Nanobody mutations against the ribonuclease P protein component

Target sequence: MRRIGNTPILKENEIKRVFENPKRISSDSFILLYKDGKEKKVAFTVKKGNYRTIVERNRMKRILRKLFVENESEFDKNLNYVFIANRKILTKDIEKLKEEFSDIVKKVKEV

Starting nanobody sequence: QVQLVESGGGLVQAGDSLRLSCAASGRTDSLIFMGWFRQAPGKERERVASIDLDDGSTDYADSVKGRFTISRDNAKRTLYLQMNTLKPEDTAVYYCAAMDDDYRTYWGQGTQVTVSS

Modelled complex:
């Protein structure tokens, strides 16, 4: 079973199901898509066309995973989450990214 | 901004065929997915069929596999749903949907399909 922190990772077909009619929360650097699920599960991806190399894509995903793990307990509902980064994640200061991610956390907890 | 307009719905008998069309306009070159959804009275909206606009792969709900076919024209501006061997349980409002490369979802107004036994 693939996990990030204590949260199972969505399989490819589960990600596709989230894309079919998701709820959406966005910020300057991140898009969070989510949908009801049987359990809390997560996936991390990069906005299409927002990277030039595999190295860039992997770094963007790594930043997303780190931000999620730092806030993992705040995602306490049985939802399937897909976090999507755009390329601004590569150029912003990490403390500003943390603030931006925290705002997404606040919005998702209000639902 | 993307606009979707469905057509081709109507009243038919069980066993009949219908072909739904969805005309897309606006910034259609930014779309990454398109699909058909349906909603029967008192039920949640459910996926019927979808197509990935990059690789052309399709996916179907189990209840329609072998009976329904999703397709599009070469210009990628019109989406079709060919519905064969219709059943009363296929009665629903059918919606065209699309997702852009910013992951926003767009919906048409829907077209009614009624299948009488």
């Amino acid at each position: 079973m693939r996990r990030i922190g204590n949260t199972p990772i969505l399989k490819e077909n589960e990600i596709k199901r989230v894309f079919e009619n998701p709820k959406r929360i966005s910020s300057d650097s991140f898009i969070l898509l989510y949908k009801d699920g049987k359990e809390k599960k997560v996936a991390f991806t990069v906005k299409k066309g927002n990277y030039r190399t595999i190295v860039e894509r992997n770094r963007m995903k790594r930043i997303l995973r780190k931000l999620f793990v730092e806030n993992e307990s705040e995602f306490d509902k049985n939802l399937n989450y897909v976090f999507i980064a755009n390329r601004k994640i590569l150029t912003k200061d990490i403390e500003k990214l943390k603030e931006e991610f925290s705002d997404i956390v606040k919005k998702v907890k209000e639902v | 901004q993307v606009q979707l307009v469905e057509s081709g719905g109507g009243l038919v008998q069980a066993g009949d065929s219908l072909r739904l069309s969805c005309a897309a306009s606006g910034r259609t070159d930014s779309l990454i997915f398109m699909g058909w959804f349906r909603q029967a009275p008192g039920k949640e909206r459910e996926r019927v069929a979808s197509i990935d606009l990059d690789d052309g792969s399709t996916d179907y709900a189990d209840s329609v596999k072998g009976r329904f076919t999703i397709s599009r024209d070469n210009a990628k501006r019109t989406l079709y749903l060919q519905m064969n061997t219709l059943k009363p349980e296929d009665t629903a409002v059918y919606y065209c949907a699309a997702m852009d490369d910013d992951y926003r979802t767009y919906w048409g107004q829907g077209t009614q399909v009624t299948v009488s036994s």

The site on the target includes helical residues Phe19 and Glu20, strand residues Arg24, Ile31, Leu33 and Ile84, and loop residues Asn21, Pro22, Lys47 and Lys48. The starting nanobody reaches it with all three binding loops (CDRs) and with framework residues Phe37, Arg47 and Trp107. Numbering is sequential along each chain rather than by an antibody scheme.

All structures and binding effects here are computed, not measured. Each variant mutates the baseline, the best nanobody so far, and is compared with it.

Applied to the starting binder, Thr58→Asp with Met99→Ile is predicted to be highly detrimental to binding. Thr58 in CDR2 has no steady contact, while Met99 in CDR3 packs on target Phe19 and Pro22. The variant has no reliable pose. Shorter, branched isoleucine may fit that surface poorly, though the added charge could also matter.

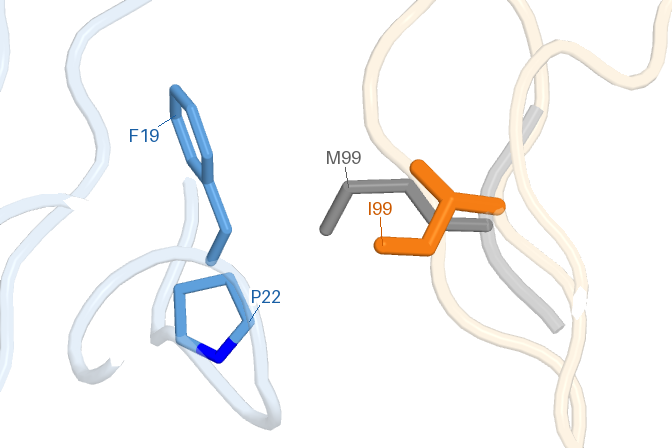
Met99→Ile near target Phe19 and Pro22, with the old side chain gray, the new one orange and target residues blue. Dashes in these pictures mark polar contacts in a single prediction; some don't hold up in repeat predictions, and the text doesn't count them.

The variant with Phe33→Leu, Met99→Tyr and Asp101→Thr may well bind far less tightly than the baseline. Phe33 in CDR1 and Met99 both rest on target Phe19, whereas Asp101 in CDR3 only grazes target Lys47. No placement is convincing, perhaps because both partners of Phe19 change shape at once.

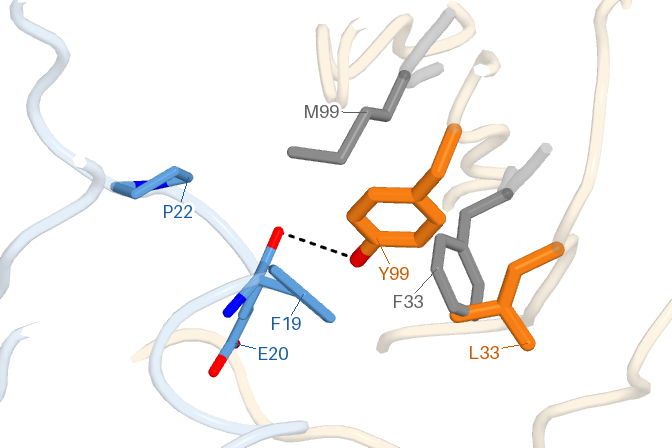
Met99→Tyr and Phe33→Leu near target Phe19, Glu20 and Pro22.

Predicted affinity after Asp59→Tyr, Asp102→Tyr and Arg104→Asp is greatly reduced. In CDR3, Asp102 forms salt bridges with target Arg24 and Lys47, and Arg104 packs on Arg24 despite their like charges. Asp59 in CDR2 lies near the similarly charged target Glu20. The new pose is uncertain, and relieving two apparent repulsions may not make up for the lost bridges and packing.

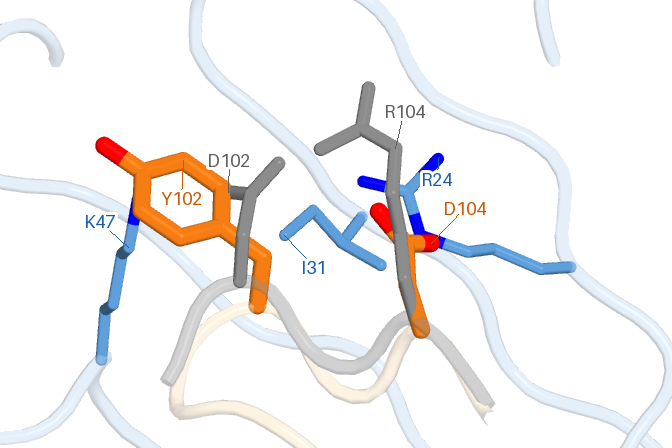
Asp102→Tyr and Arg104→Asp, laid onto the baseline pose, near target Arg24, Ile31 and Lys47.

The variant with Ile32→Trp, Phe33→Ile and Asp59→Tyr is predicted to be a much weaker binder. It adds bulk at CDR1 position 32, which has no steady contact, and removes the neighboring ring that packs on target Phe19. Either could disturb the loop, but without a dependable pose neither can be separated from the change at 59.

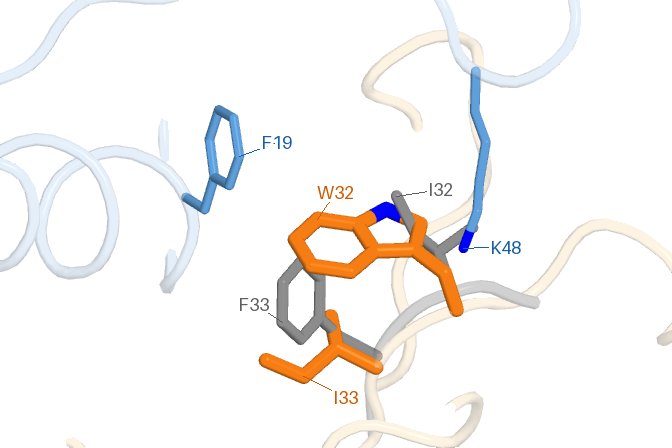
Ile32→Trp and Phe33→Ile, laid onto the baseline pose, near target Phe19 and Lys48.

Asp101→Leu with Tyr103→Arg produces much looser predicted binding. Tyr103 in CDR3 sits against a hydrophobic patch formed by target Phe19, Ile31, Leu33 and Ile84, while Asp101 is peripheral. The variant finds no clear binding position, plausibly because charged arginine is costly to bury among nonpolar side chains.

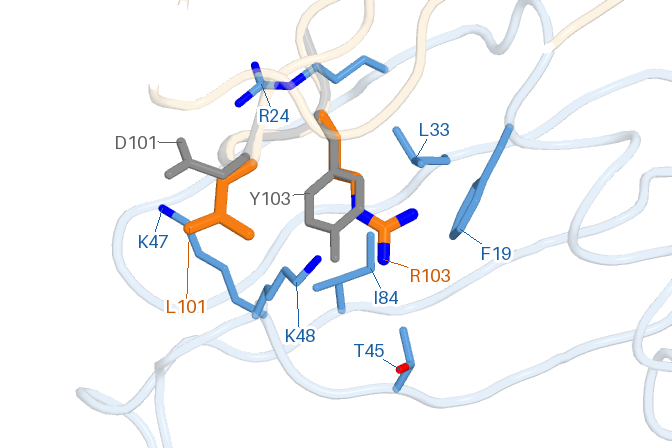
Tyr103→Arg and Asp101→Leu, laid onto the baseline pose, near target Phe19, Leu33, Lys47 and Ile84.

Together, Ile32→Gln, Asp54→Tyr and Asp102→Met are predicted to be detrimental to binding. In CDR2, Tyr54 packs on target Lys48 as Asp54 does but cannot form its salt bridge. Binder Asp52 picks up a bridge to that lysine, and Gln32 brushes it. Met102 keeps the backbone hydrogen bond to target Arg24 but loses the bridges to Arg24 and Lys47. The net loss of charge pairing is a likely cause.

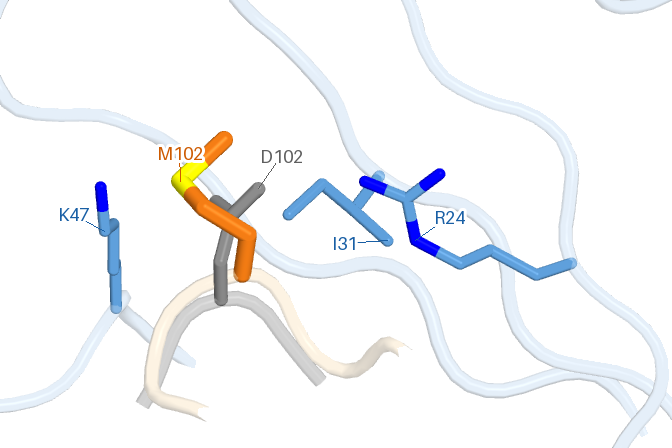
Asp102→Met near target Arg24, Ile31 and Lys47.

The variant with Asp54→Glu, Tyr103→Phe and Arg104→Pro may well bind far more loosely than the baseline, and its pose is unresolved. The first two mutations are conservative, lengthening the acid at target Lys48 and removing a hydroxyl at the hydrophobic patch. Proline gives up the packing on target Arg24 and constrains the backbone, which could distort CDR3.

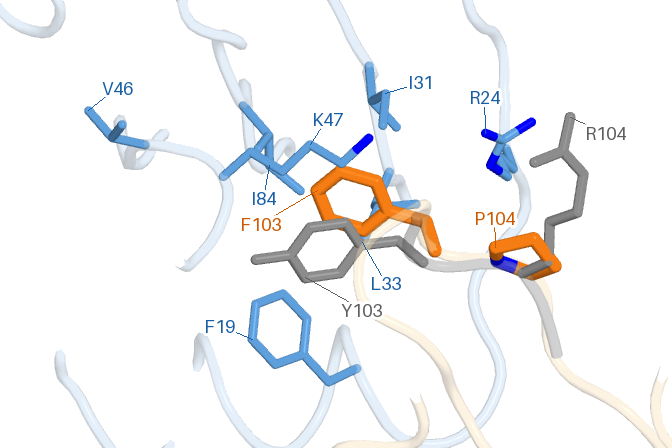
Tyr103→Phe and Arg104→Pro, laid onto the baseline pose, near target Phe19, Arg24, Ile31 and Leu33.

Computed affinity after Phe33→Ile, Asp59→Asn and Tyr103→Thr is sharply reduced. Both aromatic rings that meet target Phe19 are removed, along with the charge near target Glu20. No trustworthy complex emerges, and threonine is probably too small to cover the patch that tyrosine spans.

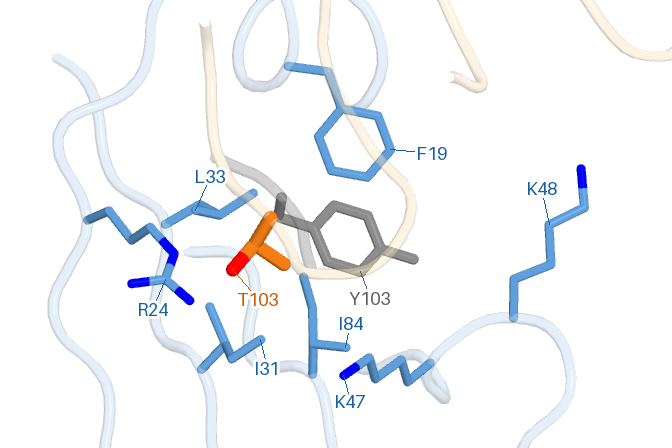
Tyr103→Thr, laid onto the baseline pose, near target Phe19, Ile31, Leu33 and Ile84.

The variant with Ser50→Trp, Thr58→Gln and Asp101→Arg is predicted to be a stronger binder, and it becomes the baseline. The new side chains do little directly. Trp50 in CDR2 skims target Phe19, Gln58 makes no steady contact, and Arg101 lightly touches target Lys47 and Lys48. Elsewhere, binder Ile32 and Phe33 now pack on Lys48, and Asp52 forms a salt bridge with it. The gain may come from better seating around that lysine, but no single mutation can be credited.

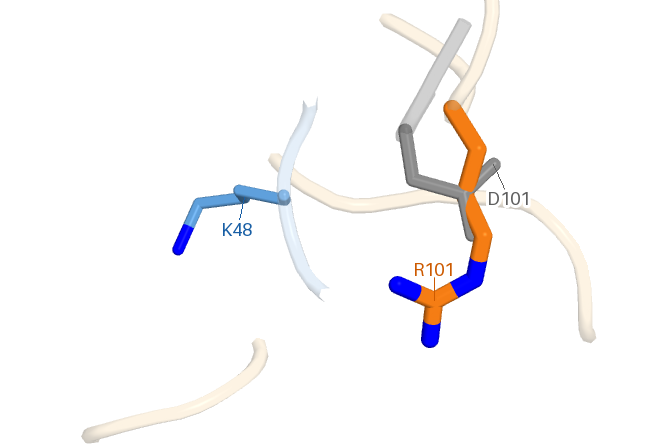
Asp101→Arg near target Lys48.

Phe33→Asp, Asp59→Gln and Tyr103→Met produce far looser predicted binding, with no settled pose. In the new baseline, Phe33 packs on target Phe19 and Lys48, and Asp59 forms a salt bridge with target Lys16. Tyr103 now also packs on target Lys47 and hydrogen bonds to the Lys48 backbone. The variant removes two rings and a charge pair, so several losses probably add up.

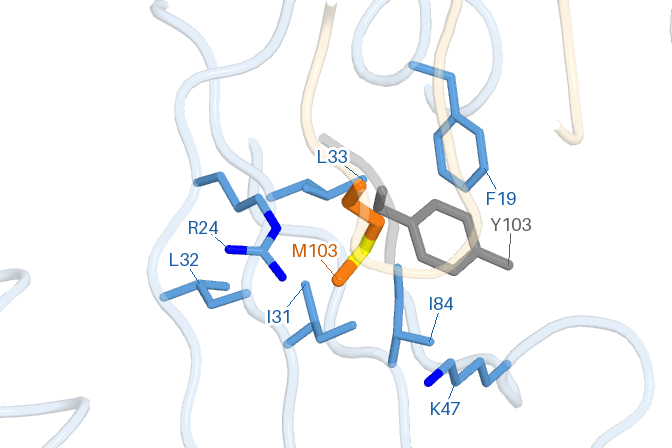
Tyr103→Met, laid onto the baseline pose, near target Phe19, Ile31, Leu33 and Ile84.

Applied to this binder, Phe33→Tyr with Asp102→Glu is predicted to be beneficial for binding, and both mutations are carried forward. Tyr33 packs on target Phe19 and Lys48 just as phenylalanine does. Glu102 likewise keeps the backbone hydrogen bond to target Arg24 and the salt bridge with Lys47. Ring and charge are preserved, and the unchanged contacts do not explain the gain.

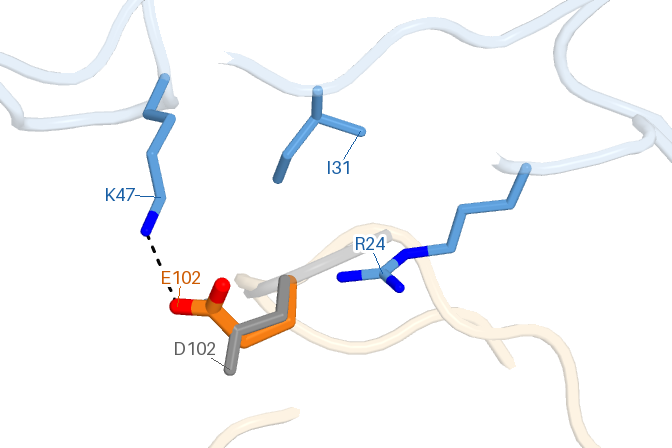
Asp102→Glu near target Arg24, Ile31 and Lys47.

The variant with Asp54→Glu, Tyr103→Phe and Thr105→Trp may well bind much less tightly than the baseline. Thr105 in CDR3 makes only glancing contact with target Asn21 and Pro22, where tryptophan might be crowded. The pose is again unreliable with Glu54 and Phe103 together, hinting that the shorter acid or the tyrosine hydroxyl matters, though neither is tested alone.

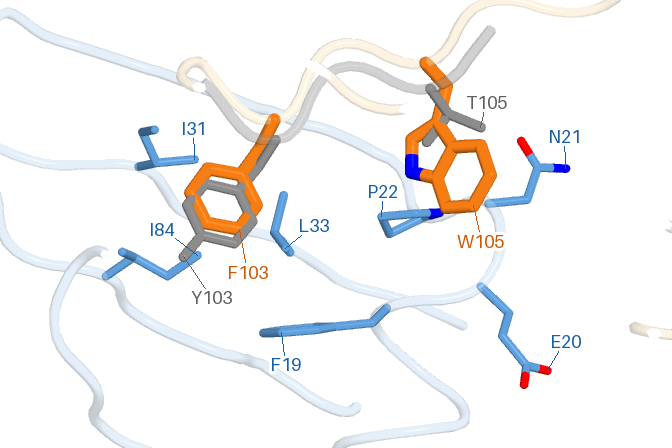
Tyr103→Phe and Thr105→Trp near target Phe19, Asn21, Pro22 and Leu33.

Predicted affinity after Asp52→Ser, Asp54→Gly and Tyr103→Trp is greatly reduced. Both CDR2 aspartates form salt bridges with target Lys48, which neither serine nor glycine can do. Tryptophan remains aromatic but may be too broad for the space tyrosine occupies. With no credible pose, these effects cannot be told apart.

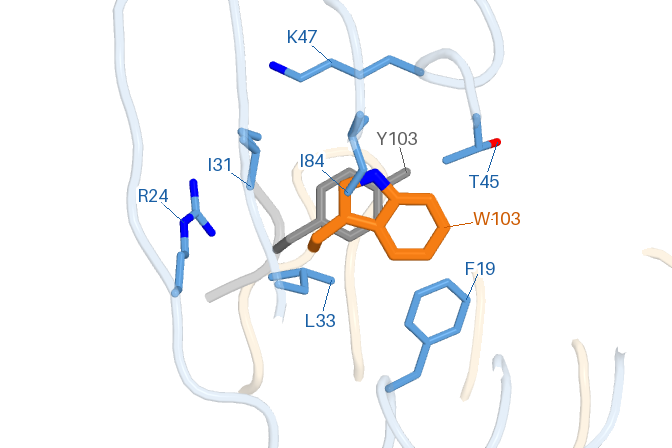
Tyr103→Trp near target Phe19, Ile31, Leu33 and Ile84.

The variant with Tyr33→Arg and Arg101→Lys is expected to be a far weaker binder, and it cannot be placed with any certainty. Position 101 keeps its charge and has little contact to lose. Position 33 trades a ring packed on target Phe19 and Lys48 for a positive charge, which may be unwelcome beside the lysine.

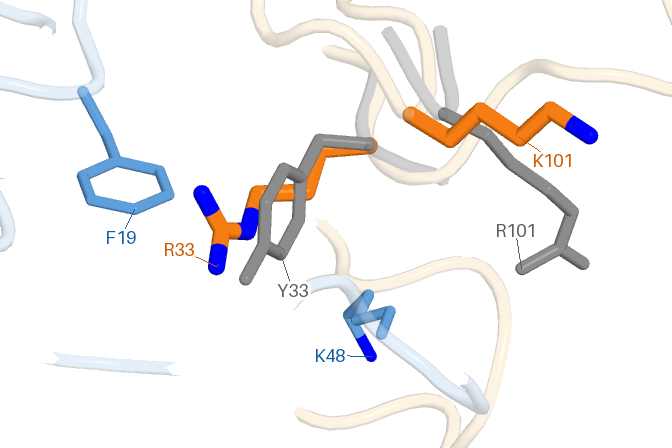
Tyr33→Arg and Arg101→Lys, laid onto the baseline pose, near target Phe19 and Lys48.

Tyr33→Phe, Trp50→Ser and Thr105→Arg produce tighter predicted binding, and this variant becomes the baseline. The first two restore starting residues. Phe33 packs on target Lys48 but no longer on Phe19, and Ser50 gives up tryptophan's faint contact with Phe19. Where threonine only brushes target Asn21 and Pro22, Arg105 hydrogen bonds to the backbone of target Phe19 and Glu20. Its long side chain is well suited to reaching carbonyls near a helix end, a plausible but not isolated source of the gain.

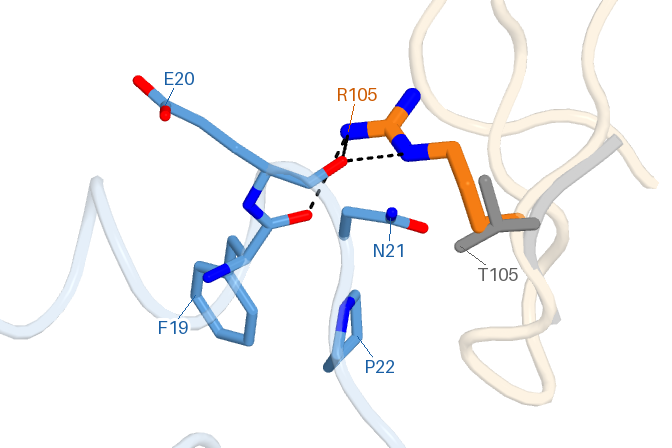
Thr105→Arg near target Phe19, Glu20, Asn21 and Pro22.

Together, Phe33→Arg, Glu102→Asp and Arg105→Thr are predicted to be detrimental to binding. Arg33 hydrogen bonds to the backbone of target Phe19 instead of packing on Lys48, while Thr105 loses arginine's backbone bonds. Asp102 keeps the backbone bond to target Arg24 and the bridge to Lys47, but lacks the Arg24 salt bridge that Glu102 makes in this baseline. Binder Ile32 and Asp52 also let go of Lys48, and Tyr103 of Lys47, suggesting a looser grip on that loop.

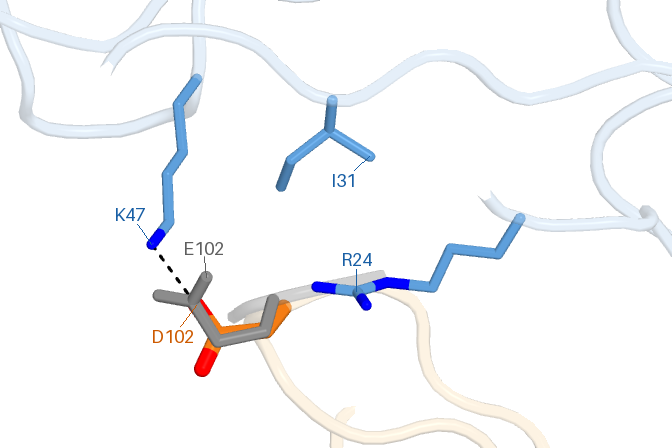
Glu102→Asp near target Arg24, Ile31 and Lys47.

The variant with Tyr103→Ser and Arg104→Asn may well bind far less tightly than the baseline, and no dependable pose is found. Serine has a hydroxyl but no ring to cover the target's hydrophobic patch or carry that hydroxyl toward the Lys48 backbone. Asparagine removes the like charge beside target Arg24, but probably much of the packing as well.

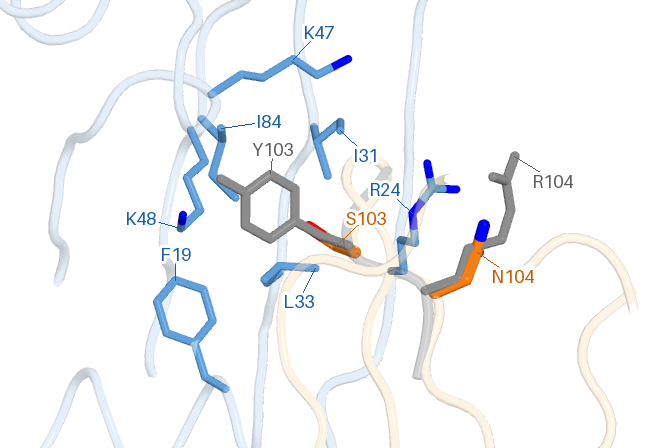
Tyr103→Ser and Arg104→Asn, laid onto the baseline pose, near target Phe19, Arg24, Leu33 and Lys48.

The best design overall is the baseline that results from Tyr33→Phe, Trp50→Ser and Thr105→Arg. It differs from the start by Thr58→Gln, Asp101→Arg, Asp102→Glu and Thr105→Arg, and is predicted to bind far better, with a confidently modelled interface.

Final nanobody sequence: QVQLVESGGGLVQAGDSLRLSCAASGRTDSLIFMGWFRQAPGKERERVASIDLDDGSQDYADSVKGRFTISRDNAKRTLYLQMNTLKPEDTAVYYCAAMDREYRRYWGQGTQVTVSS

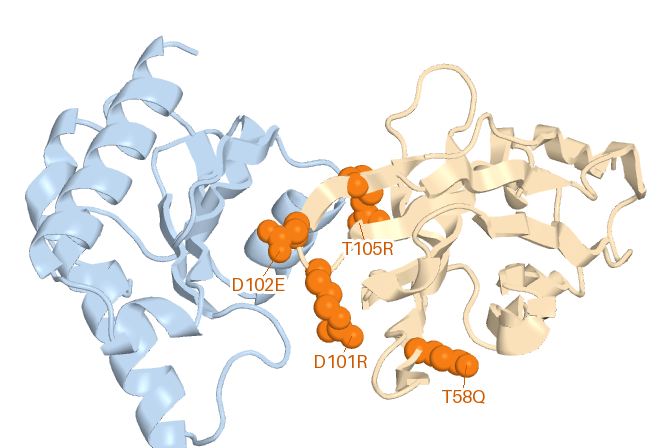
The whole final complex, with the target pale blue, the binder pale orange and side chains that differ from the start as orange spheres.

Against this target, the predictions favor a binder that covers the hydrophobic patch and pairs acids with the basic residues around it. Tyr103 is central, packing on target Phe19, Ile31, Leu33 and Ile84 and bonding to the Lys48 backbone. Every variant that replaces it, even with another aromatic, fares far worse, although each also carries other mutations. Met99 supplies flexible nonpolar packing on target Phe19 and Pro22, while framework Phe37 and Trp107 rest on target Glu20 and Asn21.

For target Lys48, the favored arrangement is aspartates at binder positions 52 and 54, with Ile32 and a phenylalanine or tyrosine at 33 packed alongside. Position 102 suits an acid that can reach target Arg24 and Lys47, and position 105 suits a long hydrogen bond donor such as arginine. Gln58 and Arg101 are retained, but their contacts show no clear role.

The predictions argue against replacing Tyr103 or Met99, losing the ring at 33, or neutralizing the acids that face the target's basic residues. They also give no support for removing Asp59 or Arg104 merely because a like charge lies nearby. Since the mutations are all made in groups, these preferences are inferences from combinations.